# Designing a minibinder against a bacterial DUF3251 domain-containing protein

The target was a bacterial DUF3251 domain-containing protein.

Target sequence: MYRLLYIAAVFGALLLAGCDQSSKVKTLETKVASLEKELADLKQTIELNQFNQMLSGFDKVAYLTPGSDGYSLVKSDLGVLTVSIANIAPYANGSKVTLQFGNLSAATIDGLKAKLEWGAVDKNGMPNNENAKSRDVSFNESLISGSWTNSNVVLEGVPPQELGFVRLRDINHRGIKLRR

Starting binder sequence: SYLEEKREELKEAGDPELGEQFYEILKLARKMPPENAEKSLQRLEEKAKQVTKSKKFLDIVQETADELRREAAQ

The two are predicted to dock like this:
């Protein structure tokens, strides 16, 4: 009688121990699956953010085609600007052009600064970046909110017949004035 | 692979930097979930038209995007 009771008690204890370990394994498997899903979701978020970041990098550059009537939308810290190029004329060994800024923000922008890039294009219309010129430019004109403002710039070393592209990047400013 | 062949075509049709950038953008677009895929492809197509006038480059971007649309429809 006591041997049967002892055997039953030991067998019962072994069953309880086995069930407890099986429950722990199942809990861990569930946690692993949840973590794998969280990793997959995070990877997707990172990839979407990388995609958006790469595309928005292009939004911060004004891409200008000499001879085109169009304008480029470019984003700055203050809002959206429009930029166009006009009045292309020979000047020394290069070109003199008018950049036309449309200020779509609510503030007057003072001390606009940018990196100006220019050069030729190949027969397919692609910029010759290998031989492109660049210069940091500070614009003296105040960009009045809701208005177009013209600024003349000299594009050294590339005469009008060779001028295929102009880019304006790294757009920054010295200060702003809210509409009064 | 198809995207690797398009990488070289993009770099030859444009400057190597722009071609490499659009190869990476197309690669990311391929990984997008279905609800984001079409919007992402439209955005990259529109951006390509803003950054270059090269018809060859734009044709390669369009061809690649259309192939990605066909893959997503599977």
């Amino acid at each position: 009688m006591y041997r049967l009771l002892y055997i039953a008690a030991v067998f019962g204890a072994l069953l309880l121990a086995g069930c407890d370990q099986s429950s722990k394994v199942k809990t861990l498997e569930t946690k692993v699956a949840s973590l794998e899903k969280e990793l997959a979701d995070l990877k997707q978020t990172i990839e979407l953010n990388q995609f958006n970041q790469m595309l928005s990098g292009f939004d911060k550059v004004a891409y200008l085609t000499p001879g085109s009537d169009g304008y480029s939308l470019v984003k700055s810290d203050l809002g959206v600007l429009t930029v166009s190029i006009a009045n292309i004329a020979p000047y020394a060994n290069g070109s003199k052009v008018t950049l036309q800024f449309g200020n779509l923000s609510a503030a007057t922008i003072d001390g606009l600064k940018a990196k100006l890039e220019w050069g030729a294009v190949d027969k397919n219309g692609m910029p010759n970046n290998e031989n492109a010129k660049s210069r940091d430019v500070s614009f003296n004109e105040s960009l009045i909110s809701g208005s177009w403002t013209n600024s003349n710039v000299v594009l050294e070393g590339v005469p009008p017949q060779e001028l295929g592209f102009v880019r304006l990047r790294d757009i920054n400013h010295r200060g702003i004035k809210l509409r009064r | 692979s198809y995207l690797e062949e398009k990488r070289e075509e993009l770099k030859e049709a444009g400057d190597p930097e722009l071609g490499e950038q659009f190869y990476e953008i197309l690669k990311l677009a391929r990984k997008m979930p279905p609800e984001n895929a079409e919007k992402s492809l439209q955005r990259l197509e529109e951006k390509a038209k803003q950054v270059t006038k090269s018809k060859k480059f734009l044709d390669i971007v369009q061809e690649t995007a259309d192939e990605l649309r066909r893959e997503a429809a599977q």

All structures and binding effects described here were predicted by computation, and none should be taken as an experimental finding.

## Around target Phe58 and Phe51

The first trial made two swaps in the binder, Leu18Arg and Ser54Asn, and the prediction was far looser binding. Binder Leu18, in helix 2, had rested against target Phe58, while Ser54, in a loop, had hydrogen-bonded to the backbone of target Asn124. The variant could not be placed reliably on the target. A charged arginine may have suited the hydrophobic site poorly, though the swaps were not tested separately. The starting design remained the current lead.

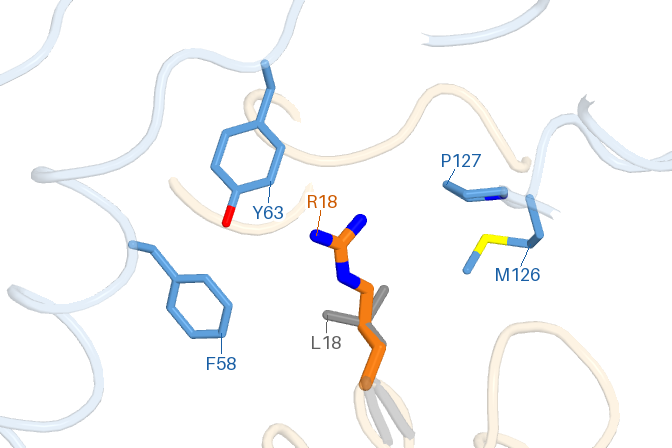
Leu18Arg overlaid on the earlier pose near target Phe58, Tyr63, Met126 and Pro127, with the old side chain gray, the new one orange and target residues blue. These views use one predicted model apiece and draw its polar contacts as dashes; the text follows the consensus of the predictions, so the two can differ.

Gln21Tyr with Val51Pro presumably made the binder far inferior to the current lead. Both original residues had touched target Phe58, and Val51 had also met target Tyr63. No dependable pose emerged. Tyrosine may have crowded the site, or proline, which lacks a backbone amide hydrogen, may have distorted the end of helix 3.

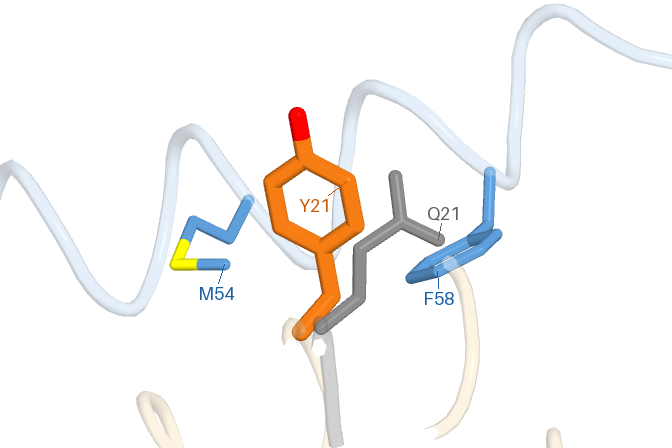
Gln21Tyr overlaid on the earlier pose beside target Met54 and Phe58.

Ala29Leu and Arg43Asn likely disfavored complex formation, and strongly. Binder Ala29 had sat against target Phe51, while Arg43 had hydrogen-bonded to target Asn52 and lain along target Leu55. The binding mode became uncertain. Leucine may have needed more room than alanine left, and asparagine was probably too short to do both of arginine's jobs.

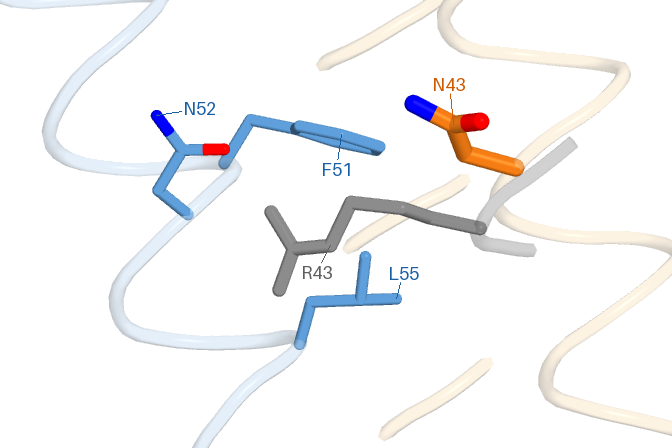
Arg43Asn with target Phe51, Asn52 and Leu55.

The next trial combined Ile25Leu, Glu35Lys and Asn36Gln, and binding was computed to be tighter. Binder Leu25 kept isoleucine's contacts with target Phe51, Met54 and Leu55. In helix 3, the longer Gln36 settled against target Leu48, which asparagine had only grazed. Position 35 had no lasting contact before or after, and binder Ala29 lost touch with target Phe51. All three new residues generally favor helices more than, or about as much as, those they replaced, which may have helped alongside the added packing. This variant became the current lead.

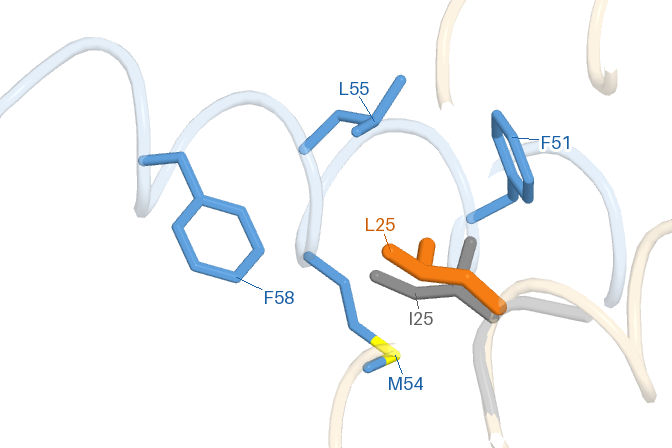
Ile25Leu among target Phe51, Met54, Leu55 and Phe58.

When Phe22Met and Pro33Ser were introduced, the model showed looser binding. Binder Met22 still touched target Phe58, but without an aromatic ring. Loop residue Pro33 had leaned on target Gln44, and in the variant both Ser33 and binder Lys31 made backbone hydrogen bonds to that residue. These apparently did not make up for losing the ring, proline's rigidity, or both.

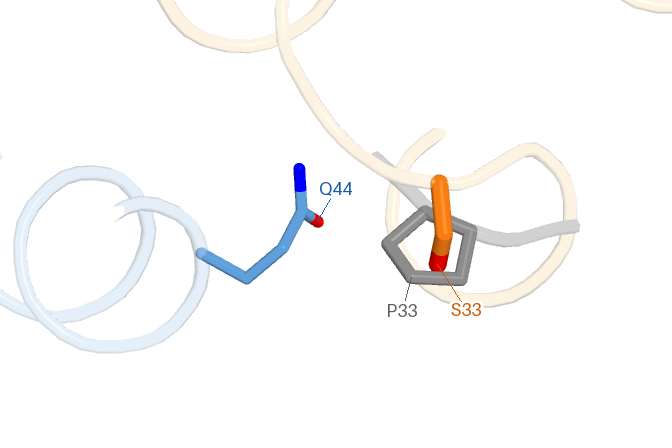
Pro33Ser next to target Gln44.

## Binder helix 3 and the adjoining loops

Gln50Asn with Thr52Ser was predicted to leave the binder inferior to the current lead. Binder position 50 only brushed target Tyr63 in either form. The clearer change was in the following loop, where Thr52 had nestled against target Met126 and serine held no lasting contact. Threonine's methyl group may have supplied that small hydrophobic interaction.

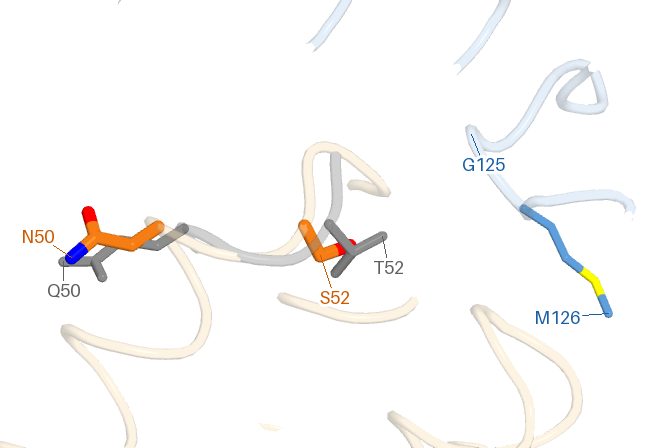
Thr52Ser and Gln50Asn, shown with target Gly125 and Met126.

Leu18Phe, Leu25Met and Lys53Leu together likely disfavored complex formation. The binder shifted on the target. Its Met25 added target Phe58 to leucine's contacts, but Phe18 kept only Phe58, whereas Leu18 had also reached target Met126. Binder Leu53 gave up lysine's contact with target Thr65. Hydrogen bonds from binder Asp15 to target Asn129 and from binder Ser54 to target Asn124 also disappeared, so the extra hydrophobic contact seemed to come at the expense of polar anchors.

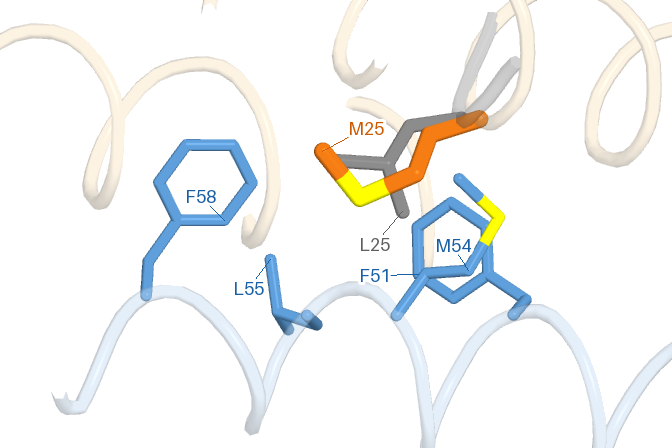
Leu25Met with target Phe51, Met54, Leu55 and Phe58, the old binder overlaid on the new pose.

For Lys47Ser and Thr52Phe, the computed result was much weaker binding. Binder Lys47 had laid its carbon chain across target Leu55 and Phe58 and formed a salt bridge with target Asp59. Serine lost the bridge and scarcely reached the hydrophobic pair. Binder Phe52 still met target Met126, making the loss of lysine the more visible explanation.

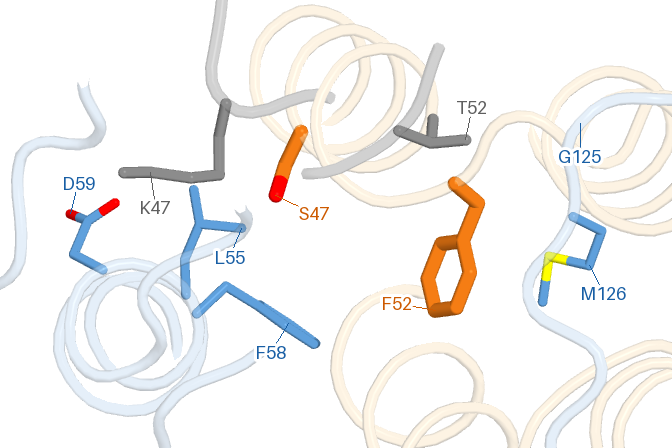
Lys47Ser and Thr52Phe with target Leu55, Phe58, Asp59, Gly125 and Met126.

With Met32Phe, Lys47Glu and Val51Glu introduced, predicted binding was far looser. No reliable pose was found, so only the old contacts offered clues. Binder Glu47 would have faced the like charge of target Asp59, and Glu51 would have brought an acid to target Phe58 and Tyr63. A rigid phenylalanine might also have fitted less well than binder Met32 against target Leu48 and Phe51. The current lead was still the Ile25Leu, Glu35Lys and Asn36Gln variant.

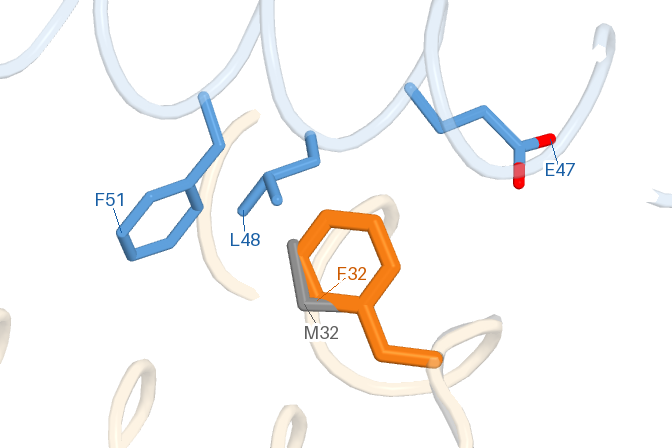
Met32Phe overlaid on the earlier pose near target Glu47, Leu48 and Phe51.

## Target loops and strands beside the helical face

Ser40Asn with Lys55Leu presumably made the binder superior to the current lead. Binder Asn40 touched target Phe51, as serine had. At the start of helix 4, binder Leu55 formed a backbone-to-backbone hydrogen bond with target Asn124, which lysine had hardly approached, while binder Ser54 lost its bond there.

Farther away, binder Asp15 and Glu17 gained salt bridges with target Arg167 and Arg169, respectively, and binder Gly14 replaced Asp15 as the hydrogen-bond partner of target Asn129. These charge pairs plausibly contributed, although neither swap made them directly. The variant became the current lead.

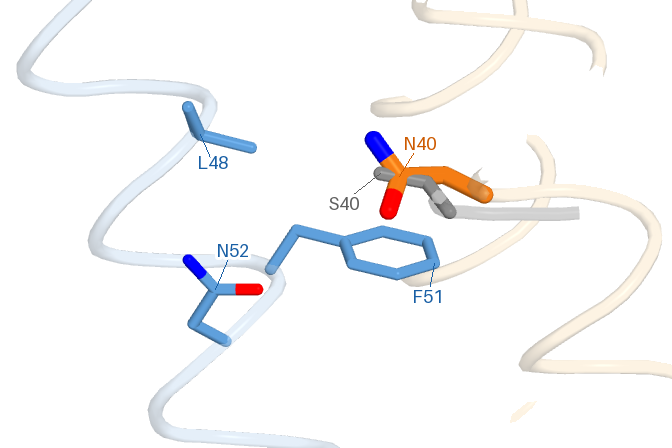
Ser40Asn beside target Leu48, Phe51 and Asn52.

Arg30Gln and Leu55Lys, the latter restoring the original residue, likely disfavored complex formation. Binder position 30 had no stable contact either way, and Lys55 kept the backbone bond to target Asn124. However, both recent salt bridges vanished, and binder Asp15 again took over from Gly14 at target Asn129. This suggested that leucine at binder position 55 supported the salt bridges indirectly, though Arg30Gln could also have played a part.

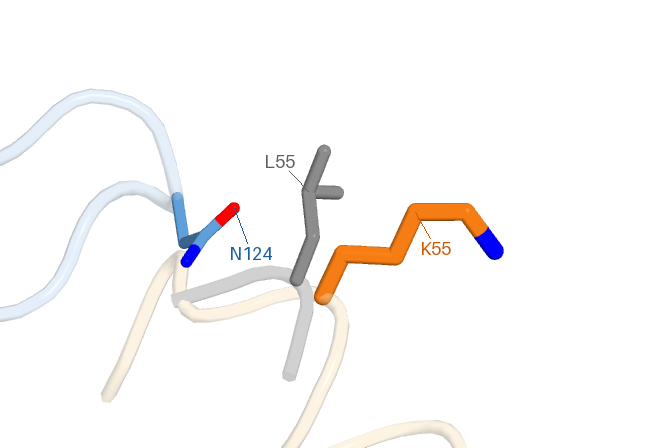
Leu55Lys next to target Asn124.

Val51Ile and Ser54Asn gave tighter computed binding. The pose shifted: binder Ile51 stayed on target Phe58, left Tyr63 and made a backbone hydrogen bond to target Ser72, while binder position 54 moved from target Met126 to Thr65. Binder Asp15 now lay against target Tyr63 and Phe165, and binder Glu12 against target Met126. These gains apparently outweighed the contacts lost at binder Gly14, Lys31 and Lys53.

Isoleucine preserved valine's branched, hydrophobic character, unlike the earlier proline and glutamate. Asn54 was evidently acceptable here, which cast more suspicion on Leu18Arg in the first trial. Both swaps were carried into the current lead.

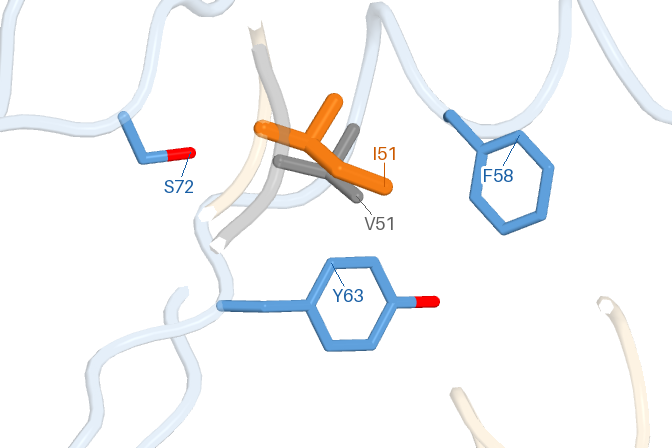
Val51Ile with target Phe58, Tyr63 and Ser72, the old binder overlaid on the new pose.

## Binder helix 2 and the loop leading into it

Introducing Asp15Tyr, Pro16Phe and Gln36Leu produced far looser binding in the model. Binder Tyr15 lost aspartate's salt bridge to target Arg167 and only skimmed target Tyr63 and Thr65. Binder Pro16 had fitted against target Pro127, Asn129 and Phe165, whereas phenylalanine met Met126 instead. Position 36 was marginal in both designs. Hydrogen bonds from binder Glu17 and Ile51 were lost too, suggesting that the two large rings had unseated this region.

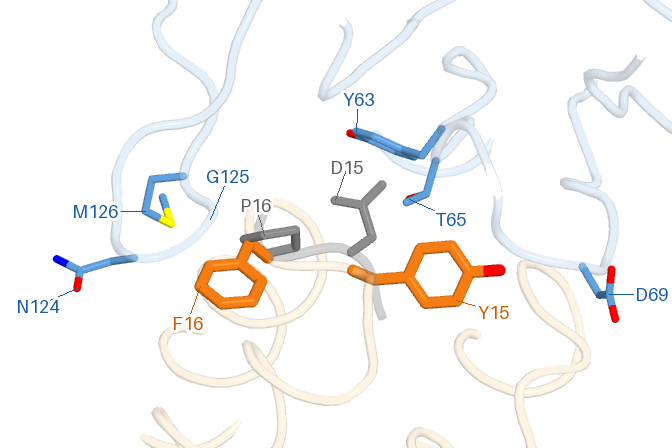
Asp15Tyr and Pro16Phe near target Tyr63, Thr65 and Met126, the old binder overlaid on the new pose.

Gln21Trp with Gln50Thr was expected to make the binder far inferior to the current lead. Binder Trp21 kept contact with target Met54 and Phe58, reached Leu55, and traded glutamine's hydrogen bond to target Tyr63 for one to the Met54 backbone. Binder Thr50 lost glutamine's contact with target Leu73. The pose moved, pulling binder Glu12 off target Met126 and binder Asp15 off target Tyr63 and Phe165. As with tyrosine earlier, a large ring at position 21 may have been hard to accommodate.

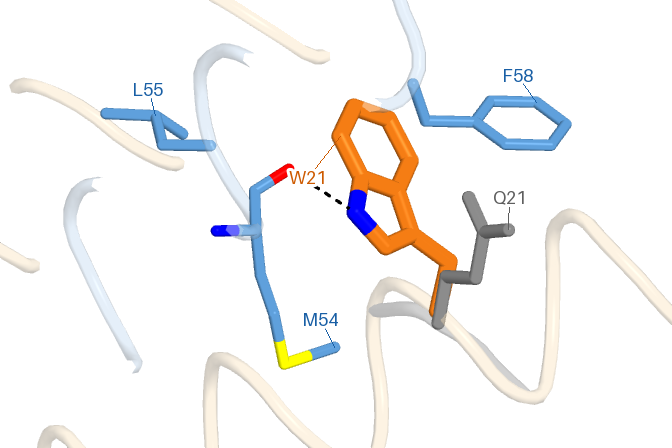
Gln21Trp with target Met54, Leu55 and Phe58, the old binder overlaid on the new pose.

Gly14Leu and Leu18Trp likely disfavored complex formation by a wide margin. Locally, both added contacts: binder Leu14 met target Pro127 and made a backbone hydrogen bond to Asn129, while binder Trp18 reached target Val61 as well as Phe58 and Tyr63. Yet the same packing by binder Glu12 and Asp15 was lost. The added bulk, or the loss of glycine's backbone freedom, may have displaced the loop.

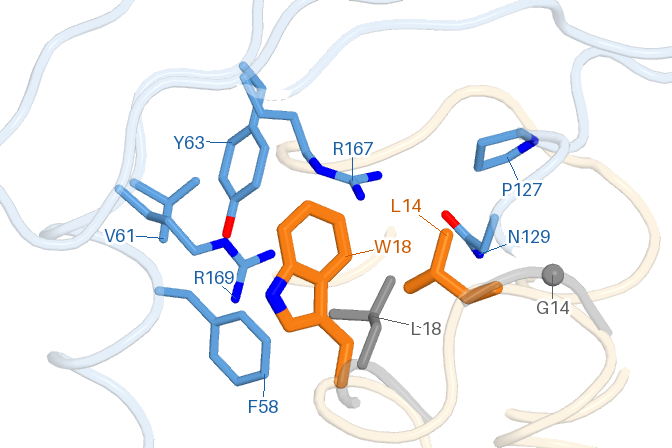
Leu18Trp and Gly14Leu near target Phe58, Val61, Tyr63, Pro127 and Asn129, the old binder overlaid on the new pose.

## The interface as a whole

The best design carried Ile25Leu, Glu35Lys, Asn36Gln, Ser40Asn, Val51Ile, Ser54Asn and Lys55Leu. It was predicted to bind far better than the starting design, with a confidently modelled interface.

Final binder sequence: SYLEEKREELKEAGDPELGEQFYELLKLARKMPPKQAEKNLQRLEEKAKQITKNLKFLDIVQETADELRREAAQ

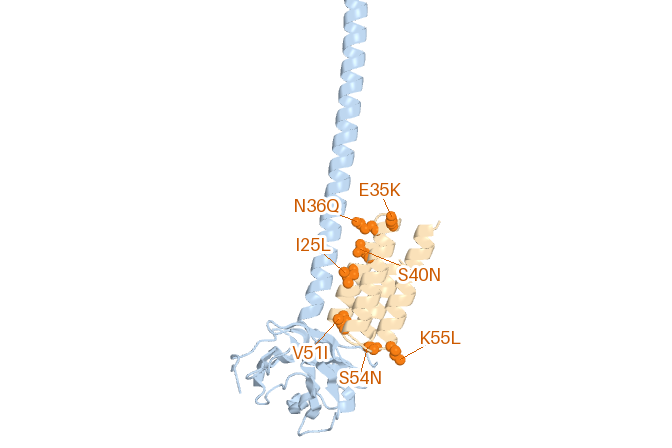
The final complex, with the target pale blue, the binder pale orange and side chains that differ from the start as orange spheres.

Because swaps were always tested in groups, the preferences at single positions remained inferences. The predictions favored covering target Phe51, Met54, Leu55 and Phe58 with mostly medium-sized hydrophobic side chains, including binder Leu18, Leu25, Met32 and Ile51, alongside Phe22. At the edges they favored long polar residues: binder Gln21 for target Tyr63, Arg43 for target Asn52, and Lys47 for target Asp59. Acidic binder Asp15 and Glu17 complemented target Arg167 and Arg169, with compact Gly14 and Pro16 beside them and Leu55 possibly helping from a distance.

The predictions argued against large rings at binder positions 15, 16, 18 and 21, charges at 18 or 51, proline at 51, and shorter side chains at 43, 47 or 52. Overall, they favored modest swaps that let the hydrophobic face and the salt bridges engage together.